# A minibinder for a DinB-like domain-containing protein

A phenylalanine stands out at this site on the target, a DinB-like domain-containing protein. It follows an alanine and a glycine in a loop, near a helix bearing arginine and valine side chains. All structures and outcomes described here come from computation, not measurement.

Target sequence: MEKPFDILNKNRILILRLIEPLSFEQLTTIPAGFNNHIVWNVAHLVVTQQLLCYKLSGLNCLIDDHLIQAYRKGTAPSNDPQLTPEKFETIKSLFQELPEQLEKDYHSNVFTSYHEYTTSANVTLYNIEEAIQFNNYHEGLHLGSILALKRVVTL

Starting 69-residue binder: MNALEMLLDYVAKNFSPEQQKEFEEMRAQAEKQYPKASDEQMAEILMAGLRNAELQKKHGGMFGAKSSV

Computed backbone of the complex, before any changes:
């Protein structure tokens, strides 16, 4: 599992570097033909990693339920009308810190069962190791979305 | 022809009337968001928007707000 954790951590560092020079206005712009913005994608990664790894393991997520409800599958930026620069700083802190916590919890044998789950990509997950690997795939998709959004908002 | 003129010609020849209406709505939004964009920049903005909109229609939001989880 060392390589899956390495990928997760490095991908999140890369995303933070990519968005660091952007203003809050750029981060929250929904360009023509898009239905979300960069902040939504970052927060969605935080929420999805928690749902895939903790919720589906029968554990409490390490984030507040209001964040889950605002950014889980099926939401849009309109589901968080109270987004502020300060809230986004909190989201970035979680984004950076939670992969390390996942690795600690994994090596501490916290994950003892898993609710079988078939993703919208038609991939069925049976255990935490498969969930961590699928999450890396999912985070790669959203890296691509962030790159497309960044290209437009920086023109 | 520049990149924007090429895009507009492609849309006129290949998009259905409904797709052309959706494109013109997208173009109006892009012009409002980026009023000082050059024709090259506007073409890039519109092509990015068209690509994202097609992915959303085809894959039910796998790449956007309606992701896989």
């Amino acid at each position: 599992m060392e390589k899956p954790f390495d990928i997760l951590n490095k991908n999140r560092i890369l995303i933070l570097r990519l968005i660091e020079p952007l203003s809050f206005e750029q981060l929250t712009t929904i360009p023509a033909g898009f239905n979300n913005h960069i902040v939504w994608n970052v927060a969605h990664l935080v929420v999805t990693q928690q749902l895939l790894c903790y919720k589906l393991s029968g554990l409490n997520c390490l984030i507040d339920d209001h964040l889950i409800q605002a950014y889980r599958k099926g939401t849009a930026p309109s589901n968080d009308p109270q987004l502020t620069p300060e809230k986004f700083e909190t989201i970035k802190s979680l984004f950076q810190e939670l992969p390390e916590q996942l690795e600690k919890d994994y090596h501490s044998n916290v994950f003892t069962s898993y609710h079988e789950y078939t993703t919208s990509a038609n991939v069925t997950l049976y255990n935490i190791e498969e969930a961590i690997q699928f999450n890396n795939y999912h985070e790669g998709l959203h890296l691509g979305s962030i790159l497309a959004l960044k290209r437009v908002v920086t023109l | 022809m520049n990149a924007l003129e090429m895009l507009l010609d492609y849309v006129a020849k290949n998009f259905s009337p409904e797709q052309q209406k959706e494109f013109e709505e997208m173009r109006a939004q892009a012009e409002k968001q980026y009023p000082k964009a050059s024709d090259e920049q506007m073409a890039e903005i519109l092509m990015a928007g068209l690509r994202n909109a097609e992915l959303q229609k085809k894959h039910g939001g796998m790449f956007g707000a309606k992701s896989s989880v």

Each design makes one replacement in the binder and is compared with the parent sequence, the best so far. Only improvements are carried forward.

## The binder's tail

Q: Ala65, in the C-terminal tail, rests against target Trp40 and Ala76 and shares a backbone hydrogen bond with target Gly74. Can Ala65Lys be regarded as beneficial?

A: No, it is predicted to be inconsequential. Lysine finds no lasting partner, and binder Phe63 and Val69 lose contacts, suggesting that this tail arrangement is dispensable.

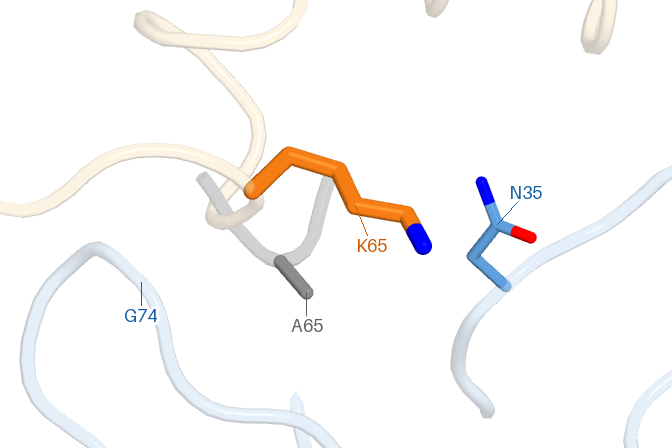
Ala65Lys near target Asn35 and Gly74, with the old binder overlaid on the new pose, the old side chain gray, the new orange and target residues blue. Dashes in these pictures mark polar contacts in a single prediction; only those that persist from model to model count as bonds in the text.

Q: Ser67 lies against target His44 and hydrogen-bonds to it. If I introduce Ser67His, does binding go down?

A: No, predicted binding holds steady. Histidine hydrogen-bonds with target Ser120 and His138 and meets target Leu141. Its tail neighbours gain contacts while binder Ala48 loses target Phe34, so gains and losses may cancel.

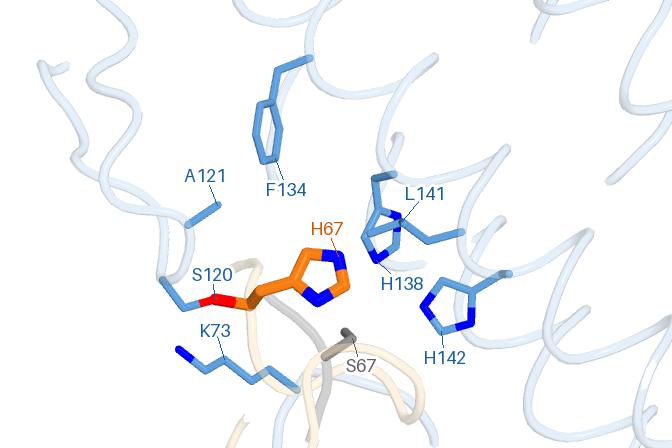
Ser67His among target Ser120, His138 and Leu141.

## Helices 2 and 3

Q: Ile45, in helix 3, nestles against target Val152 and Leu155. Does the Ile45Asn design lose affinity?

A: Yes, predicted affinity falls sharply. No reliable binding arrangement emerges, probably because a polar amide cannot replace isoleucine on this hydrophobic patch.

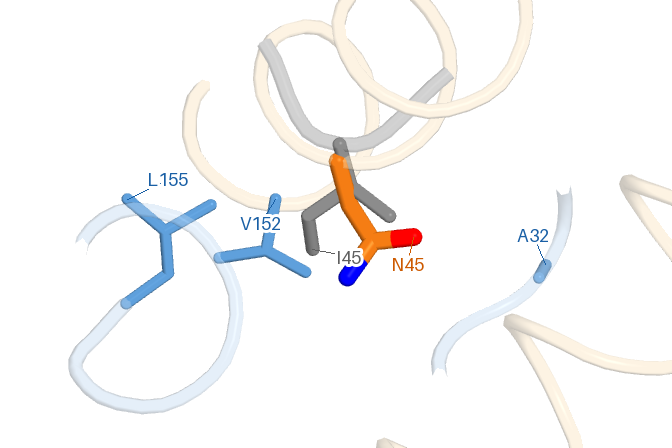
Ile45Asn with target Ala32, Val152 and Leu155.

Q: Met26, in helix 2, lies across target Ala32 and Gly33. Can Met26Phe be considered beneficial for engaging the target?

A: No, it is predicted to be detrimental, and the binder's placement becomes uncertain. A rigid ring may follow this loop less well than flexible methionine.

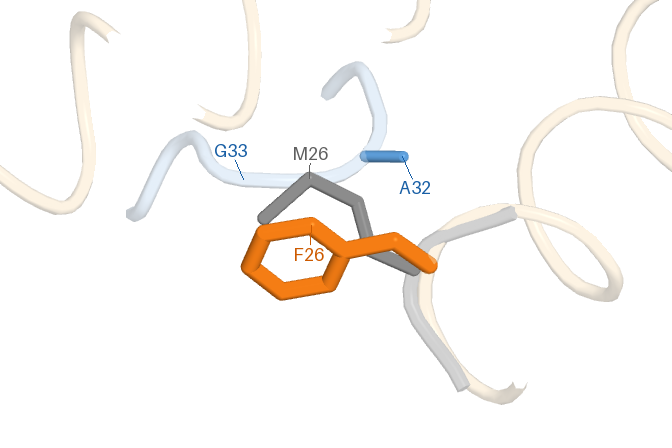
Met26Phe beside target Ala32 and Gly33.

Q: Ala53, in helix 3, only grazes target Gly33. If I introduce Ala53Arg, does binding go down?

A: No, predicted binding goes up, and Arg53 joins the parent sequence. Arginine settles against target Gly33 with no salt bridge evident, so its reach may matter more than its charge.

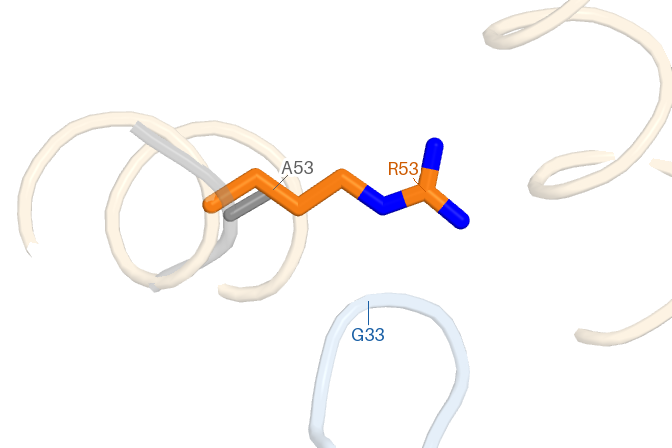
Ala53Arg beside target Gly33.

Q: Glu44, in helix 3, forms a salt bridge with target Arg151 and leans on target Leu155. Does the Glu44His design lose affinity?

A: Yes, modelled affinity is lost. Histidine only brushes those residues, and the missing negative charge opposite the arginine is the likely cause.

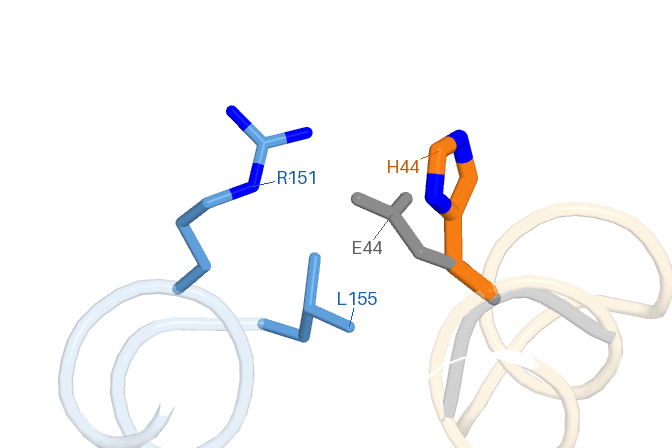
Glu44His with target Arg151 and Leu155.

## The tail and helix 3

Q: Ala65 now makes only glancing contacts, including with target Trp40 and Gly74. Can Ala65Phe be regarded as beneficial?

A: No, its computed effect is negligible. Like lysine, phenylalanine finds no consistent partner, suggesting that no pocket awaits a larger side chain here.

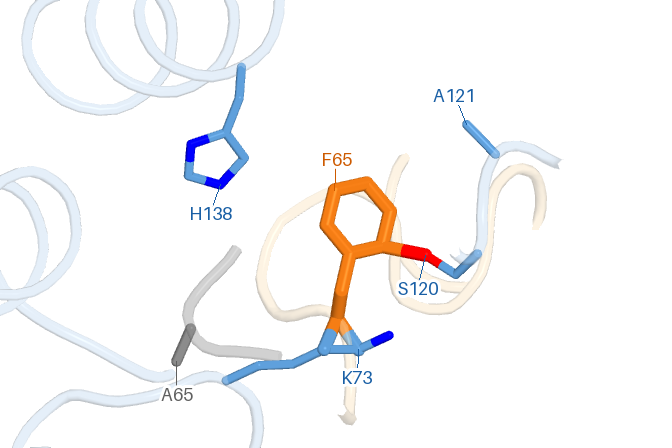
Ala65Phe near target Lys73, Ser120 and His138, with the old binder overlaid on the new pose.

Q: Gln41, early in helix 3, skims target Leu155. If I introduce Gln41Gly, does binding go down?

A: Yes, predicted binding drops. Glycine keeps the same faint contact, so contacts do not explain the loss. Its flexibility may destabilize the helix carrying binder Glu44 and Ile45.

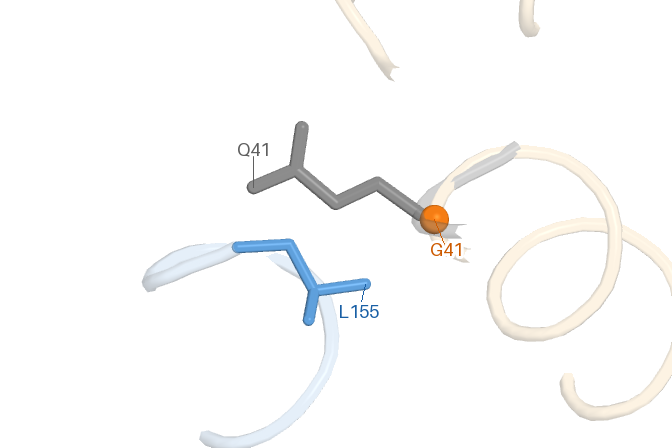
Gln41Gly near target Leu155.

Q: His59, late in helix 3, has no persistent contact with the target. Does the His59Phe design lose affinity?

A: No, it gains predicted affinity, and Phe59 enters the parent sequence. Phenylalanine also lacks a target partner, but the backbone of binder Gly61 gains a hydrogen bond to target Ser120. The benefit may be indirect, through positioning of the helix end.

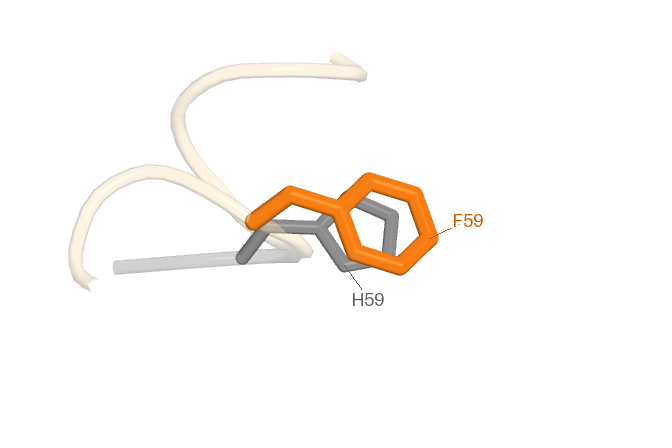
His59Phe, with no target residue close enough to draw.

Q: Asn52, in helix 3, hydrogen-bonds to the backbone of target Gly33 and rests on target Phe34. Can Asn52Glu be considered beneficial?

A: No, it is predicted to make little difference. Glutamate loses the hydrogen bond but lies against both residues, which may compensate.

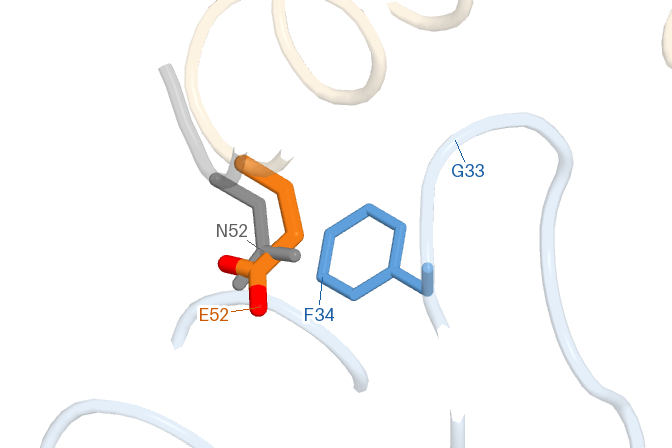
Asn52Glu beside target Gly33 and Phe34.

## The target's phenylalanine loop and the binder's tail

Q: Met26 covers target Ala32 and Gly33 from helix 2. If I introduce Met26Ala, does binding go down?

A: Yes, computed binding drops. Alanine scarcely reaches target Ala32. Together with Met26Phe, this suggests that the position needs both length and flexibility.

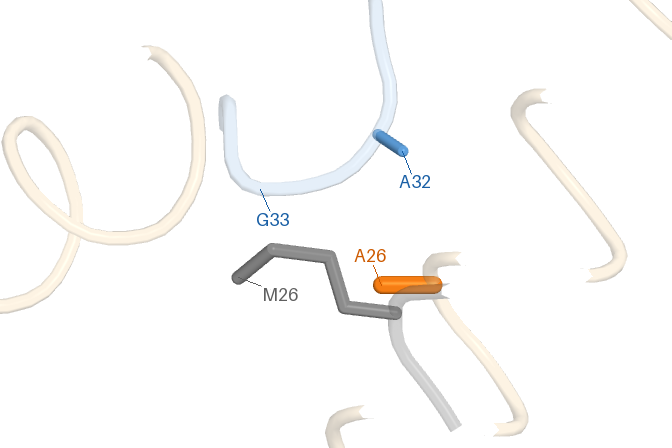
Met26Ala beside target Ala32 and Gly33.

Q: In the current parent sequence, Ala65 lightly brushes target Lys73 and Tyr117. Does the Ala65Pro design lose affinity?

A: No, predicted affinity is preserved. Proline just grazes target Lys73. Tolerance of three such different replacements implies that this tail position contributes little.

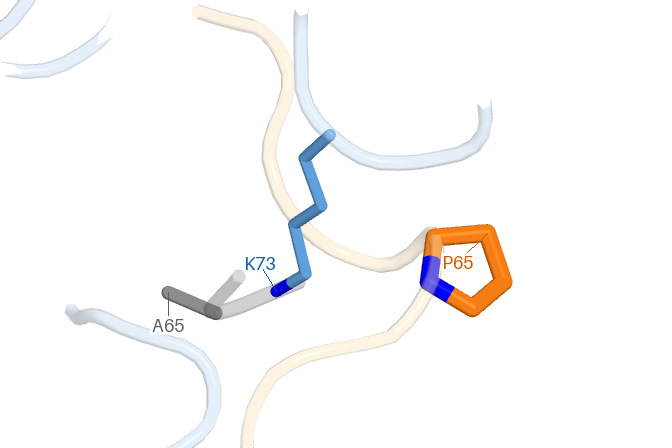
Ala65Pro near target Lys73, with the old binder overlaid on the new pose.

Q: Ala48, in helix 3, sits against target Phe34. Can Ala48Phe be regarded as beneficial for engagement?

A: No, it is modelled as detrimental. The ring keeps that contact and adds target Ala148, Arg151 and Val152, but binder Gly61 loses its hydrogen bond to target Ser120. Extra bulk in a snug space may shift the helix.

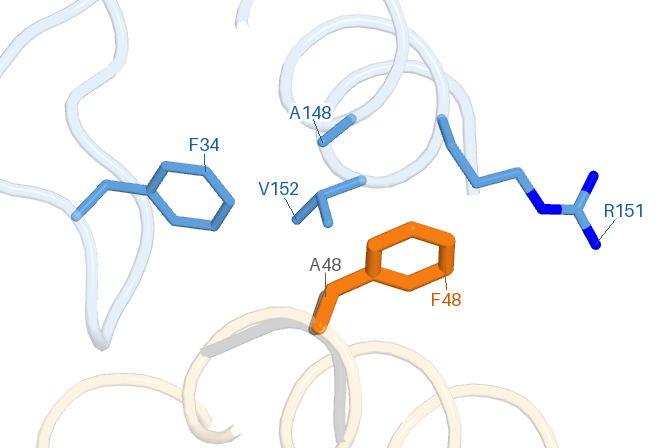
Ala48Phe among target Phe34, Ala148, Arg151 and Val152.

Q: Val69, at the tail's tip, touches target Leu51 and Leu56. If I introduce Val69Glu, does binding go down?

A: No, it is expected to hold steady. Glutamate makes no lasting contact, and binder Met62 takes over from Phe63 against target Leu141. The tail seems to rearrange at little cost.

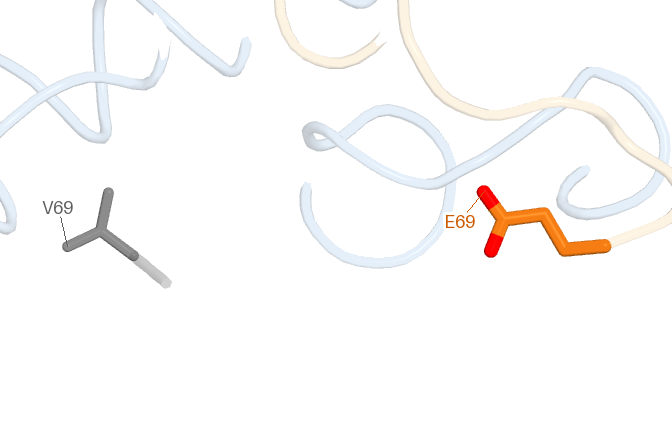
Val69Glu, with the old binder overlaid on the new pose and no target residue close enough to draw.

Q: Ala30, in helix 2, has slight contact with target Ala32. Does the Ala30Leu design lose affinity?

A: Yes, the predicted loss is large, and the binder cannot be placed reliably. Leucine probably crowds the target loop or the binder's own helices, so slight contact need not mean spare room.

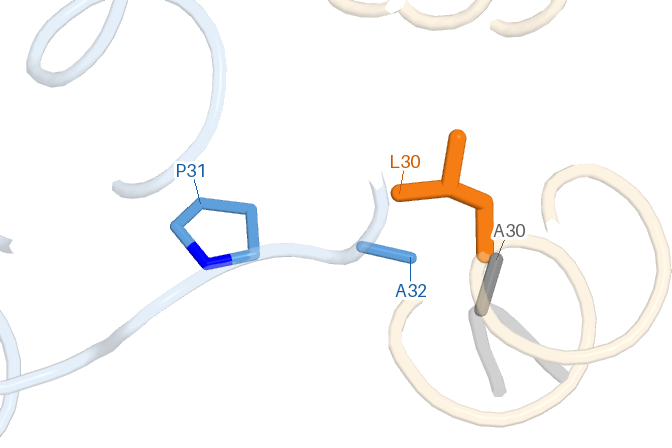
Ala30Leu beside target Pro31 and Ala32.

## Helix 1 and the loop after helix 2

Q: Asp9, in helix 1, has no regular target partner. Can Asp9Glu be considered beneficial?

A: No, it is predicted to be inconsequential, probably because glutamate keeps the charge and also stays off the target. A new backbone hydrogen bond from binder Ser68 to target Tyr117 brings no evident benefit.

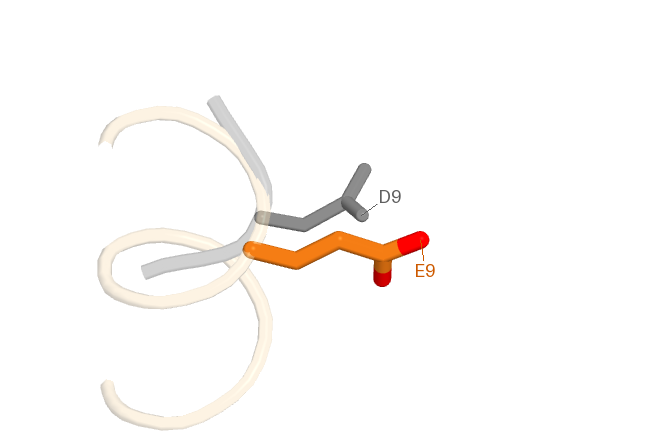
Asp9Glu, with no target residue near enough to show.

Q: Binder Tyr34, in the loop after helix 2, leans on target Val152. If I introduce Tyr34Phe, does binding go down?

A: No, predicted binding goes up, and the replacement is kept. The ring now meets target Val152 and Val153, and shedding the hydroxyl likely suits these nonpolar neighbours. Binder Ser68 also bonds to target Tyr117, although that bond appears with Asp9Glu without a gain.

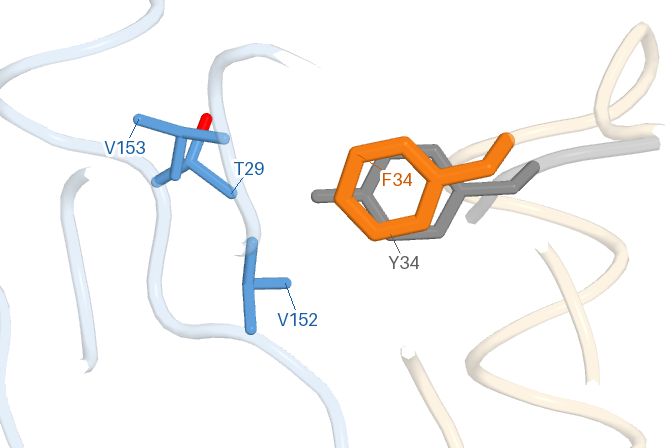
Tyr34Phe with target Thr29, Val152 and Val153.

## The whole interface

The best design combines Ala53Arg, His59Phe and Tyr34Phe, and is predicted to bind far better than the starting binder.

Its sequence: MNALEMLLDYVAKNFSPEQQKEFEEMRAQAEKQFPKASDEQMAEILMAGLRNRELQKKFGGMFGAKSSV

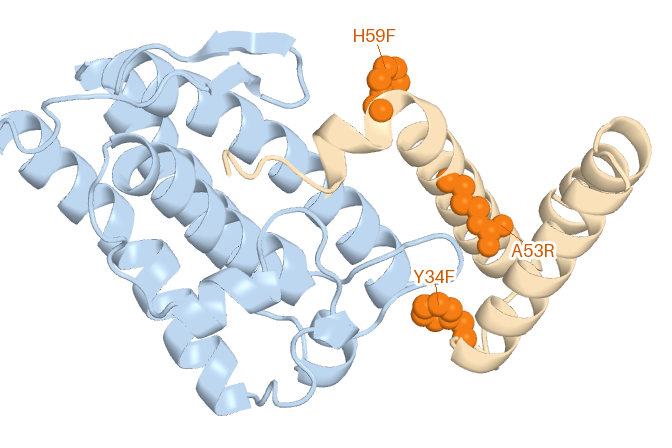
The final complex, with the target pale blue, the binder pale orange and side chains that differ from the start as orange spheres.

The predictions favor hydrophobic cover for target Val152, Val153 and Leu155, supplied by binder Ile45 and Phe34, with negatively charged binder Glu44 facing target Arg151. Along the target's Ala32–Phe34 loop, they favor long, flexible side chains at binder positions 26 and 53 and small ones at 30 and 48. Phenylalanine at binder position 59 appears to help indirectly, while the tail accepts varied chemistry at 65, 67 and 69.

In the binder, the predictions argue against a polar residue at 45 and bulk at 30 above all. They also disfavor a large ring at 48, a ring or very short side chain at 26, loss of the charge at 44, and glycine at 41.